# Reading a Binder Interface, One Mutation at a Time

Our target is a DUF4279 domain-containing protein from Cystobacterineae, and our binder is a 94-residue miniprotein.

Target sequence: MTHFLNIDLELRGTTGVRELVQALEPSMLVLRVTDTEASLEHREQPQSVEEGLHWLVQVVENLPAEARRHWDACEARTMDVGIQADSQPLATLFPVSRDAMAALLRIGAELLFTVYAPITDRPTRFDGKGA

Starting binder sequence: LEPELEPEEVDGDVELSDIDEILLFSENNELKLKVTLDTDKAVEFTVKLRFTVGDQELEGTFEIEQKEGEKKVEQKVNDRFQHQYDKALAKAQQ

The predicted pose of the binder on its target:
């Protein structure tokens, strides 16, 4: 079944990225951080795209003023929605309301959808007997 | 391009040597983990797995509960891990 997986927050900036990530860490899982880039995701897995977007916006809006300044200084702030595609059903809906869109605009965030093709059946195996 | 899977840490009722096989596979477009043990006793443990996907490394921690009389446990991975894994695969193919 085609389904929603999770939302990643992708950040790119010239300064303040590490400080911003430190402020986000209590609310989010840090996947990767450099001086200029970061990837983070929800600590709590959202049940829908809409819920996940609202929650991420709330995290950003609750940042202390210094951290919010670093957020605002980023060159790119992207919410990457991951979707696993399947042949069924014929259509799957992932609504994003006007309120969610307005929330994204308030924090200057962009929305990206990454749709993964059905997984190739090539299993990955650890064989304890072959050792 | 072939992903690799290696257990790093086992905590609980079993040791690494008690694990015959760990399989990460797709069924009905769901990513699943199957763990086959040497014992058919009821056990609970946590296994930390490292996945190598191209030049990327991913880590997942999985809680395994086997009931009395079973020798394998099959479970869907959470959507967070599936997203990370699928993203790593997509990167490795570029």
């Amino acid at each position: 079944m085609t389904h929603f997986l999770n939302i990643d927050l992708e950040l790119r900036g010239t300064t303040g990225v590490r400080e911003l990530v430190q402020a986000l860490e209590p609310s989010m899982l840090v996947l990767r951080v450099t001086d200029t880039e970061a990837s983070l995701e929800h600590r709590e897995q959202p049940q829908s795209v809409e819920e996940g977007l609202h929650w991420l916006v709330q995290v950003v809006e609750n940042l202390p003023a210094e951290a919010r300044r670093h957020w605002d200084a980023c060159e790119a702030r992207t919410m990457d929605v991951g979707i696993q595609a399947d042949s069924q059903p014929l259509a799957t809906l992932f609504p994003v309301s006007r309120d969610a869109m307005a929330a994204l605009l308030r924090i200057g965030a962009e929305l990206l959808f990454t749709v993964y093709a059905p997984i190739t059946d090539r299993p990955t195996r650890f064989d304890g007997k072959g050792a | 391009l072939e992903p690799e899977l290696e257990p790093e840490e086992v905590d609980g009722d079993v040791e690494l040597s008690d694990i015959d096989e760990i399989l990460l596979f797709s069924e009905n477009n769901e990513l699943k983990l199957k763990v086959t043990l040497d014992t058919d006793k009821a056990v609970e443990f946590t296994v930390k797995l490292r996945f190598t996907v191209g030049d990327q490394e991913l880590e997942g921690t999985f809680e395994i509960e086997q009931k009395e009389g079973e020798k394998k446990v099959e479970q869907k991975v959470n959507d967070r891990f599936q997203h990370q894994y699928d993203k790593a695969l997509a990167k490795a193919q570029q």

The structures are all models, and each verdict on binding is computed from how the modelled interface scores; nothing here is measured.

Let's look at the site. The binder's second strand, residues 20 to 26, runs alongside target residues 123 to 129. Backbone hydrogen bonds link binder Asp20, Ile22 and Leu24 to target Gly128, Phe126 and Thr124. The binder's first helix, around residues 79 to 88, covers a second patch. That patch is rich in acid, with target Asp8, Glu10, Glu41 and Asp80, and it also offers greasy Leu5 and Leu29 and aromatic Tyr116. Near the strand, the target shows positive charge instead: Arg122, Arg125 and Lys129.

Each design below starts from the best design so far, which at the outset is the starting binder.

## 1. Leu24 to His

We begin in the middle of the binder's second strand. Leu24 shares a backbone hydrogen bond with target Thr124, and its side chain has no listed target contact.

In the presence of Leu24 to His, predicted binding to the target appears greatly diminished, so the starting binder remains the best design so far. The model no longer places the binder with confidence, which leaves no new contacts to read. Histidine could still offer its backbone, so the contacts don't explain the drop; losing a greasy side chain here may be part of it.

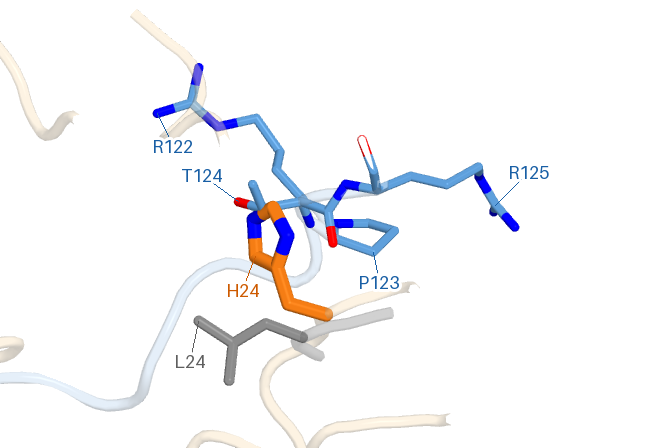
Close-up of Leu24 to His, with the variant laid onto the earlier design's pose: old side chain gray, new one orange, and target Arg122, Pro123, Thr124 and Arg125 blue. These views use one predicted model apiece and draw its polar contacts as dashes; a bond that most other predictions lack is treated as absent in the text.

## 2. Arg80 to Leu

Now to the helix. Arg80 forms a salt bridge with target Glu41, packs against Leu29 and Glu41, and uses its side chain to hydrogen-bond the backbone of target His42 and Arg43.

Against the target, Arg80 to Leu makes for a worse binder, by prediction, and Arg80 stays. No confident placement survives. The likely reason is charge: leucine is greasy and neutral, so it can replace neither the salt bridge nor the hydrogen bonds.

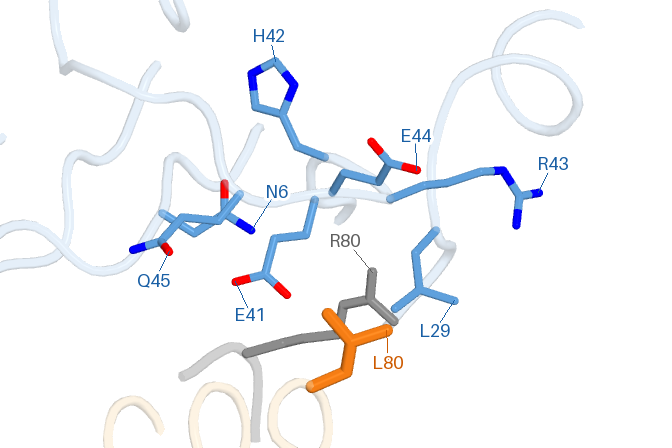
Close-up of Arg80 to Leu, with target Asn6, Leu29, Glu41, His42, Arg43, Glu44 and Gln45.

## 3. Leu5 to Tyr and Leu24 to Ala

Two mutations arrive together. The binder's Leu5, on its first strand, packs against target Thr124 and Phe126. Leu24 is the strand residue we met earlier, paired with Thr124 through its backbone.

Together, Leu5 to Tyr and Leu24 to Ala make binding much weaker in the computed ranking, and neither is kept. Again the model finds no placement to trust. We can't divide the blame between the two. Still, alanine, like histidine before it, takes away leucine's greasy bulk at position 24, and that may matter.

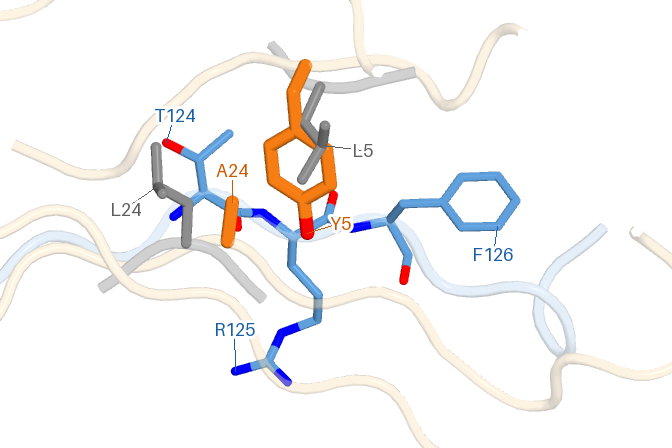
Close-up of Leu5 to Tyr and Leu24 to Ala, with the variant laid onto the earlier design's pose and target Thr124, Arg125 and Phe126 drawn.

## 4. Asp20 to Met

At the start of the second strand, Asp20 shares a backbone hydrogen bond with target Gly128 and packs against Lys129.

In the presence of Asp20 to Met, binding to the target appears about unaffected, as modelled, and the best design so far keeps Asp20. Met20 holds the backbone bond to Gly128 but loses the Lys129 contact. The pose shifts, and binder Arg80 no longer packs against Glu41. Probably the backbone bond, which doesn't call for an acidic side chain, helps position 20 tolerate the change.

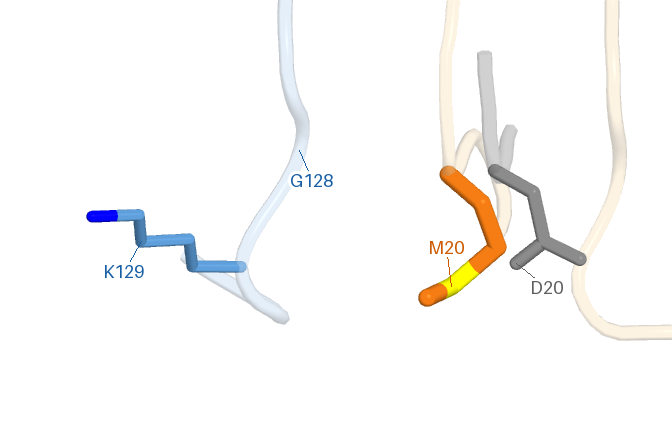
Close-up of Asp20 to Met, with target Gly128 and Lys129.

## 5. Gln84 to Ser

Back on the helix, the binder's Gln84 makes only slight contact with target Leu31 and Glu41.

Against the target, Gln84 to Ser makes for a worse binder, the models predict, so glutamine stays. The placement becomes uncertain. Serine is shorter and probably can't reach as far, although contacts this slight don't fully account for the loss.

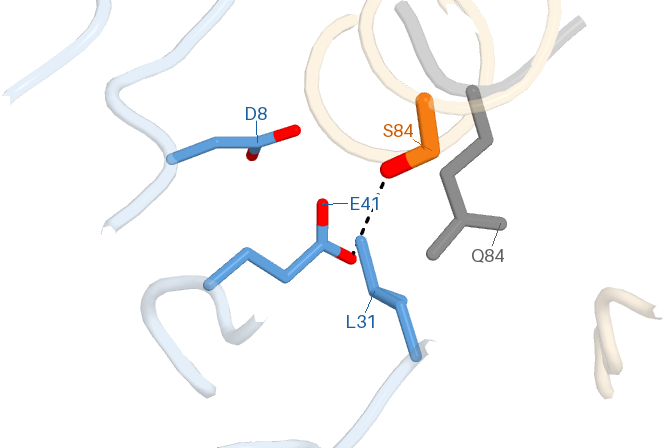
Close-up of Gln84 to Ser, with target Asp8, Leu31 and Glu41.

## 6. Lys87 to Ile

Further along the helix, Lys87 sits in the acidic patch. It forms salt bridges with target Asp8, Glu10 and Asp80, and it packs against Tyr116.

Lys87 to Ile makes predicted binding much weaker, and the lysine is retained. No reliable pose remains. Charge is the natural suspect: isoleucine has none, so three acidic residues probably lose their partner.

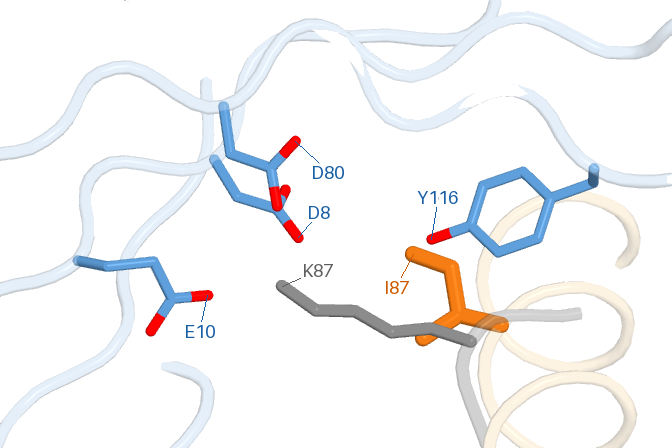
Close-up of Lys87 to Ile, with target Asp8, Glu10, Asp80 and Tyr116.

## 7. Ser26 to Ala and Asp86 to Asn

Here is another pair. Ser26, at the end of the second strand, packs against target Ile119. Asp86, on the helix, packs against target Tyr116.

In the presence of Ser26 to Ala and Asp86 to Asn, binding to the target appears enhanced, by prediction. Both mutations carry forward in a new best design so far. Ala26 keeps Ile119, adds packing on Asp121, and gains a hydrogen bond to Asp121 through its own backbone. Asn86 keeps Tyr116 and gains a hydrogen bond to target Gln84. Elsewhere, binder Asp79 now hydrogen-bonds target His3. Removing a negative charge near an acidic patch may help, but the two changes came together, so neither earns the credit alone.

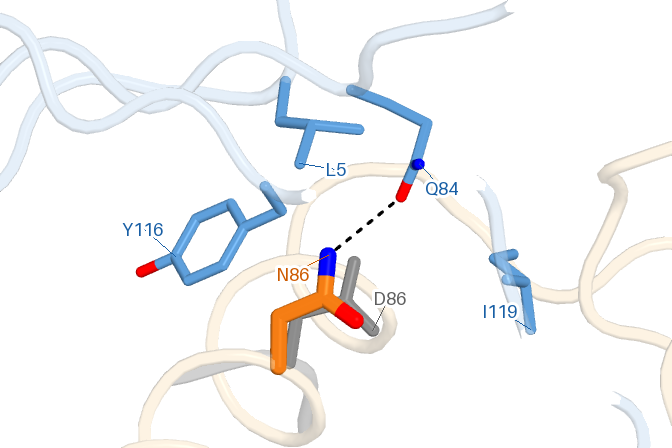
Close-up of Asp86 to Asn, with target Leu5, Gln84, Tyr116 and Ile119.

## 8. Glu15 to Ser

Glu15 lies in a binder loop and has no steady contact with the target.

Against the target, Glu15 to Ser makes for a more or less unchanged binder in the computed ranking, and Glu15 stays. Ser15 touches nothing either, though binder Gln84 now packs against target Glu41. A position away from the interface probably has little say in binding.

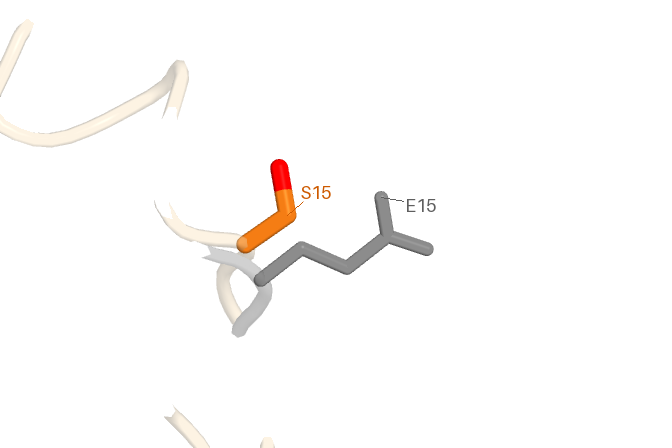
Close-up of Glu15 to Ser, where no target residue is close enough to be drawn.

## 9. Leu23 to Val

In the second strand, Leu23 packs against target Pro123 and Arg125.

Leu23 to Val makes binding stronger, as predicted, and it joins the best design so far. Val23 keeps Arg125 but gives up Pro123. Binder Arg80 gains a hydrogen bond to the backbone of His42, while Asp79 loses one to Gln45 and Gln84 stops packing against Leu31. Valine's smaller side chain may simply fit better here, but this mixed set of contacts doesn't explain the gain.

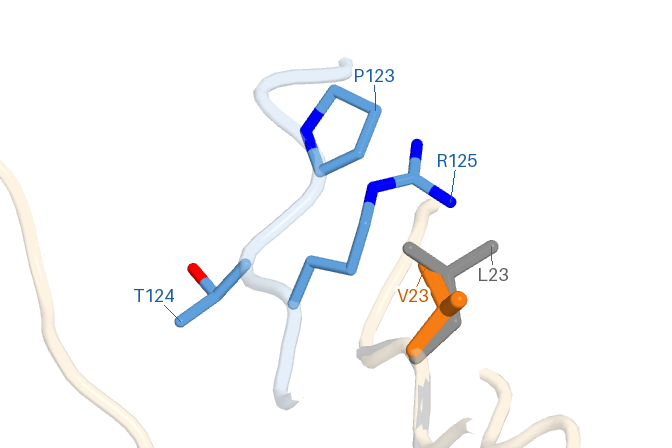
Close-up of Leu23 to Val, with target Pro123, Thr124 and Arg125.

## 10. Glu4 to Leu

On the first strand, Glu4 just grazes target Thr124.

In the presence of Glu4 to Leu, binding to the target appears diminished, according to the models, and Glu4 is kept. Leu4 grazes Thr124 just as before, so the contacts offer no explanation. One possibility is that a greasy side chain gains nothing here in return for the lost charge.

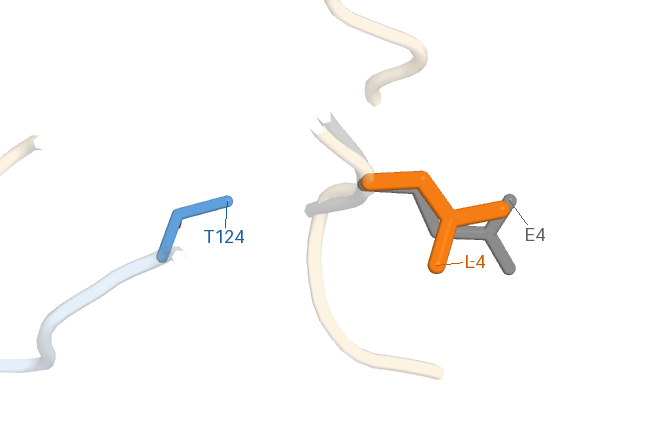
Close-up of Glu4 to Leu, with target Thr124.

## 11. Ala88 to Val

Near the end of the helix, Ala88 makes no steady contact with the target.

Against the target, Ala88 to Val makes for a better binder, by prediction, and it carries forward into the best design so far. Val88 doesn't touch the target either. The changes are elsewhere: binder Asn29 packs against target Gln84, Phe51 against Thr124, and Gln82 against Ile119. In exchange, binder Leu5 leaves Phe126, and Ala26 loses both its contacts with Asp121. Any benefit is presumably indirect, and the contacts don't show how it arises.

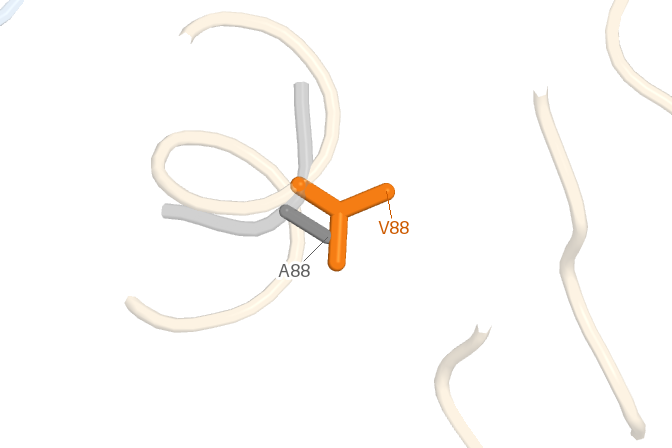
Close-up of Ala88 to Val, where no target residue is close enough to be drawn.

## 12. Glu2 to Asp

Glu2 sits in the loop at the binder's beginning. It forms a salt bridge with target Arg122 in the starting model, but has no steady contact in the best design so far.

Glu2 to Asp makes binding no different, or nearly so, in the predictions, and Glu2 stays. Asp2 has no steady contact either. The two side chains carry the same charge and differ little in size, so a small effect is unsurprising.

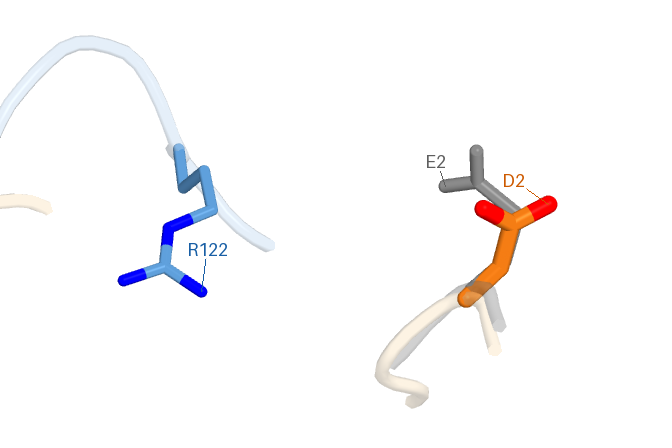
Close-up of Glu2 to Asp, with target Arg122.

## 13. Pro7 to Val and Glu8 to Leu

Two neighbours on the first strand change together. Pro7 packs against target Phe126, and Glu8 has no steady target contact.

In the presence of Pro7 to Val and Glu8 to Leu, modelled binding to the target appears roughly unaffected, and neither is adopted. Val7 still packs against Phe126, and Leu8 touches nothing. Binder Leu16 and Ile19 also reach Phe126, and Leu5 reaches Arg125, but Asn29 loses its hydrogen bond to the backbone of Ala85 and Gln82 leaves Ile119. Valine is greasy, as proline is, which probably keeps Phe126 covered.

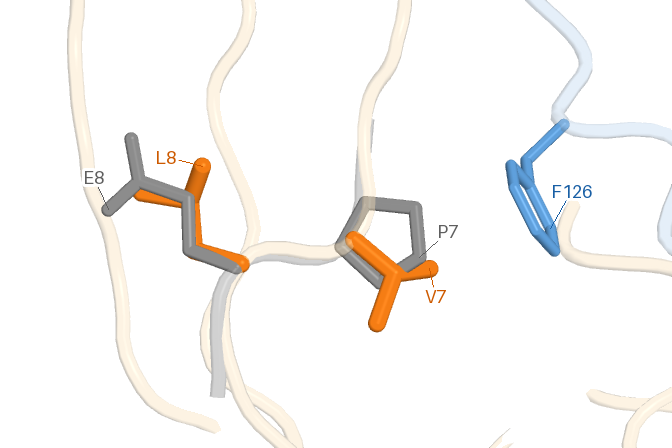
Close-up of Pro7 to Val and Glu8 to Leu, with target Phe126.

## 14. Glu4 to Leu and Val77 to Thr

Glu4 to Leu returns, now alongside a loop mutation. Glu4 still only grazes target Thr124, and Val77 has no steady target contact.

Against the target, Glu4 to Leu with Val77 to Thr makes for a much worse binder, the models predict, and both are dropped. Confidence in the placement disappears. Leu4 alone already ranks worse, but against an earlier best design, so we can't say how much Thr77 adds. The contacts don't settle it.

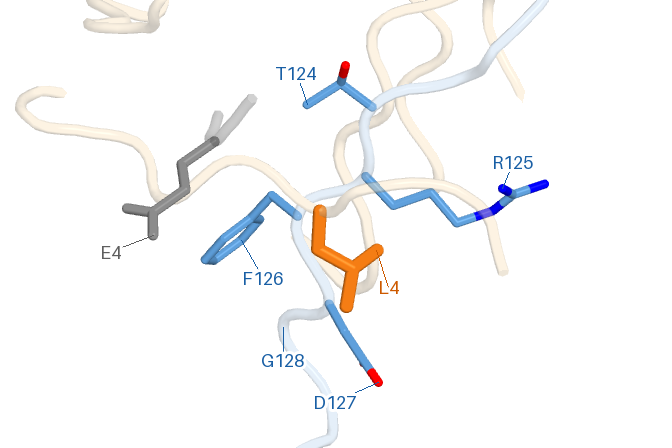
Close-up of Glu4 to Leu, with the variant laid onto the earlier design's pose and target Thr124, Arg125, Phe126, Asp127 and Gly128 drawn.

## 15. Asp20 to Trp

We return to position 20. In the best design so far, Asp20 keeps its backbone bond to Gly128, packs against Lys129, and forms a salt bridge with it.

Asp20 to Trp makes predicted binding far weaker, and Asp20 stays. The pose shifts, and Trp20 merely brushes target Val96, Ser97 and Arg98. Binder Asn29, Phe51 and Gln82 lose contacts with Ala85, Thr124 and Ile119. Methionine also lacks the charge, yet it ranks about level, so tryptophan's bulk is the likelier problem.

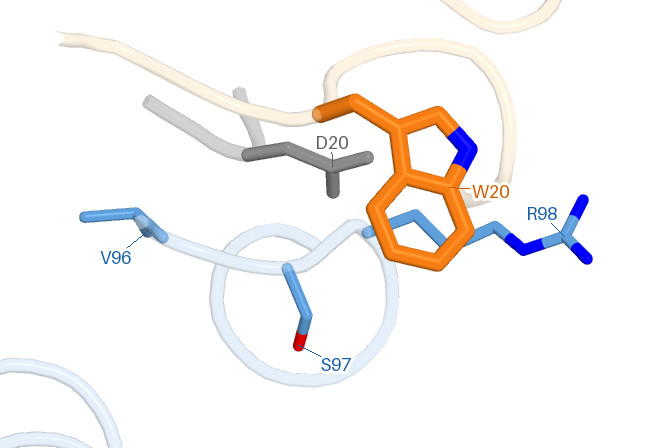
Close-up of Asp20 to Trp, with the old binder laid onto the new pose and target Val96, Ser97 and Arg98 drawn.

## 16. Glu2 to Met and Ile22 to Val

Glu2 has no steady contact. Ile22, in the second strand, shares a backbone hydrogen bond with target Phe126 and packs against it.

In the presence of Glu2 to Met and Ile22 to Val, binding to the target appears much the same, by prediction, and neither is carried forward. Val22 keeps both contacts with Phe126, and Met2 makes none. Binder Asn29 trades its bond to the backbone of Ala85 for one to Asp86. Valine is nearly as greasy as isoleucine and only slightly smaller, which probably explains the tolerance.

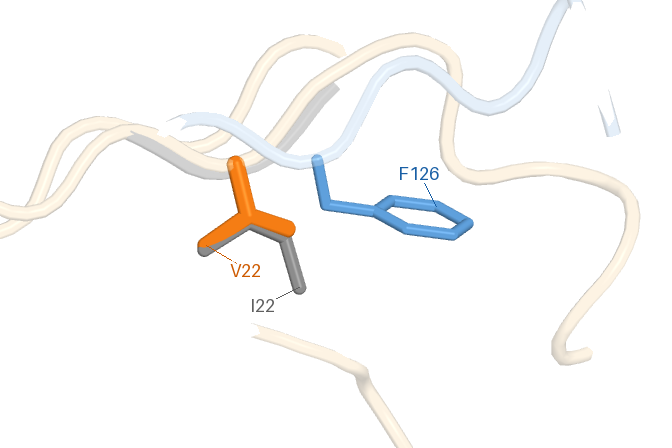
Close-up of Ile22 to Val, with target Phe126.

## The best design overall

The overall best is the design that first carries Ala88 to Val, together with Ser26 to Ala, Asp86 to Asn and Leu23 to Val. It is predicted to bind far better than the starting binder.

Best binder sequence: LEPELEPEEVDGDVELSDIDEIVLFAENNELKLKVTLDTDKAVEFTVKLRFTVGDQELEGTFEIEQKEGEKKVEQKVNDRFQHQYNKVLAKAQQ

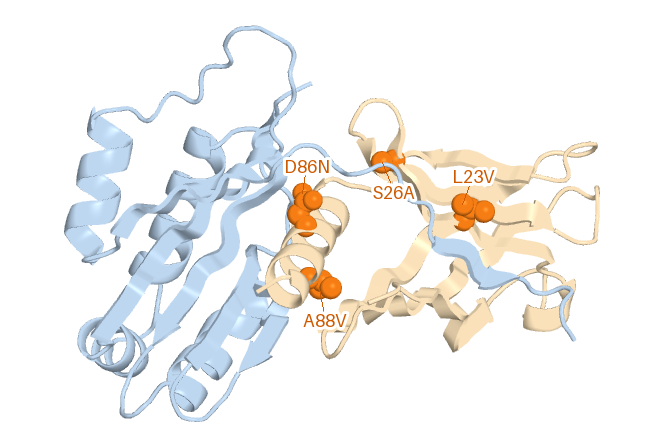
The whole final complex, with the target pale blue, the binder pale orange, and the side chains that differ from the start shown as orange spheres.

## What this target wants from a binder

The predictions favor a binder that answers two surfaces at once.

On the helix, they favor positive charge facing the target's acids: arginine at 80 for Glu41, and lysine at 87 for Asp8 and Glu10. The greasy replacements tried there rank worse or far worse. Position 84 favors glutamine over short serine, and in the best model it hydrogen-bonds target Asp8 and Glu41. Asparagine at 86 looks promising, but it arrived with alanine at 26, so that credit stays shared. Valine at 88 helps for reasons the contacts don't reveal.

On the second strand, the backbone pairing with Thr124, Phe126 and Gly128 runs through every confident model except the tryptophan one. Position 24 favors leucine; histidine ranks far worse, as does alanine, though alanine came with a change at 5. Position 23 favors valine over leucine, and 22 seems to accept either isoleucine or valine. Position 20 tolerates methionine, but bulky tryptophan is best avoided.

On the first strand, a greasy residue at 7 suits Phe126, while leucine at 4 is a poor choice. Positions 2 and 15 appear free to vary, at least within the few changes tried.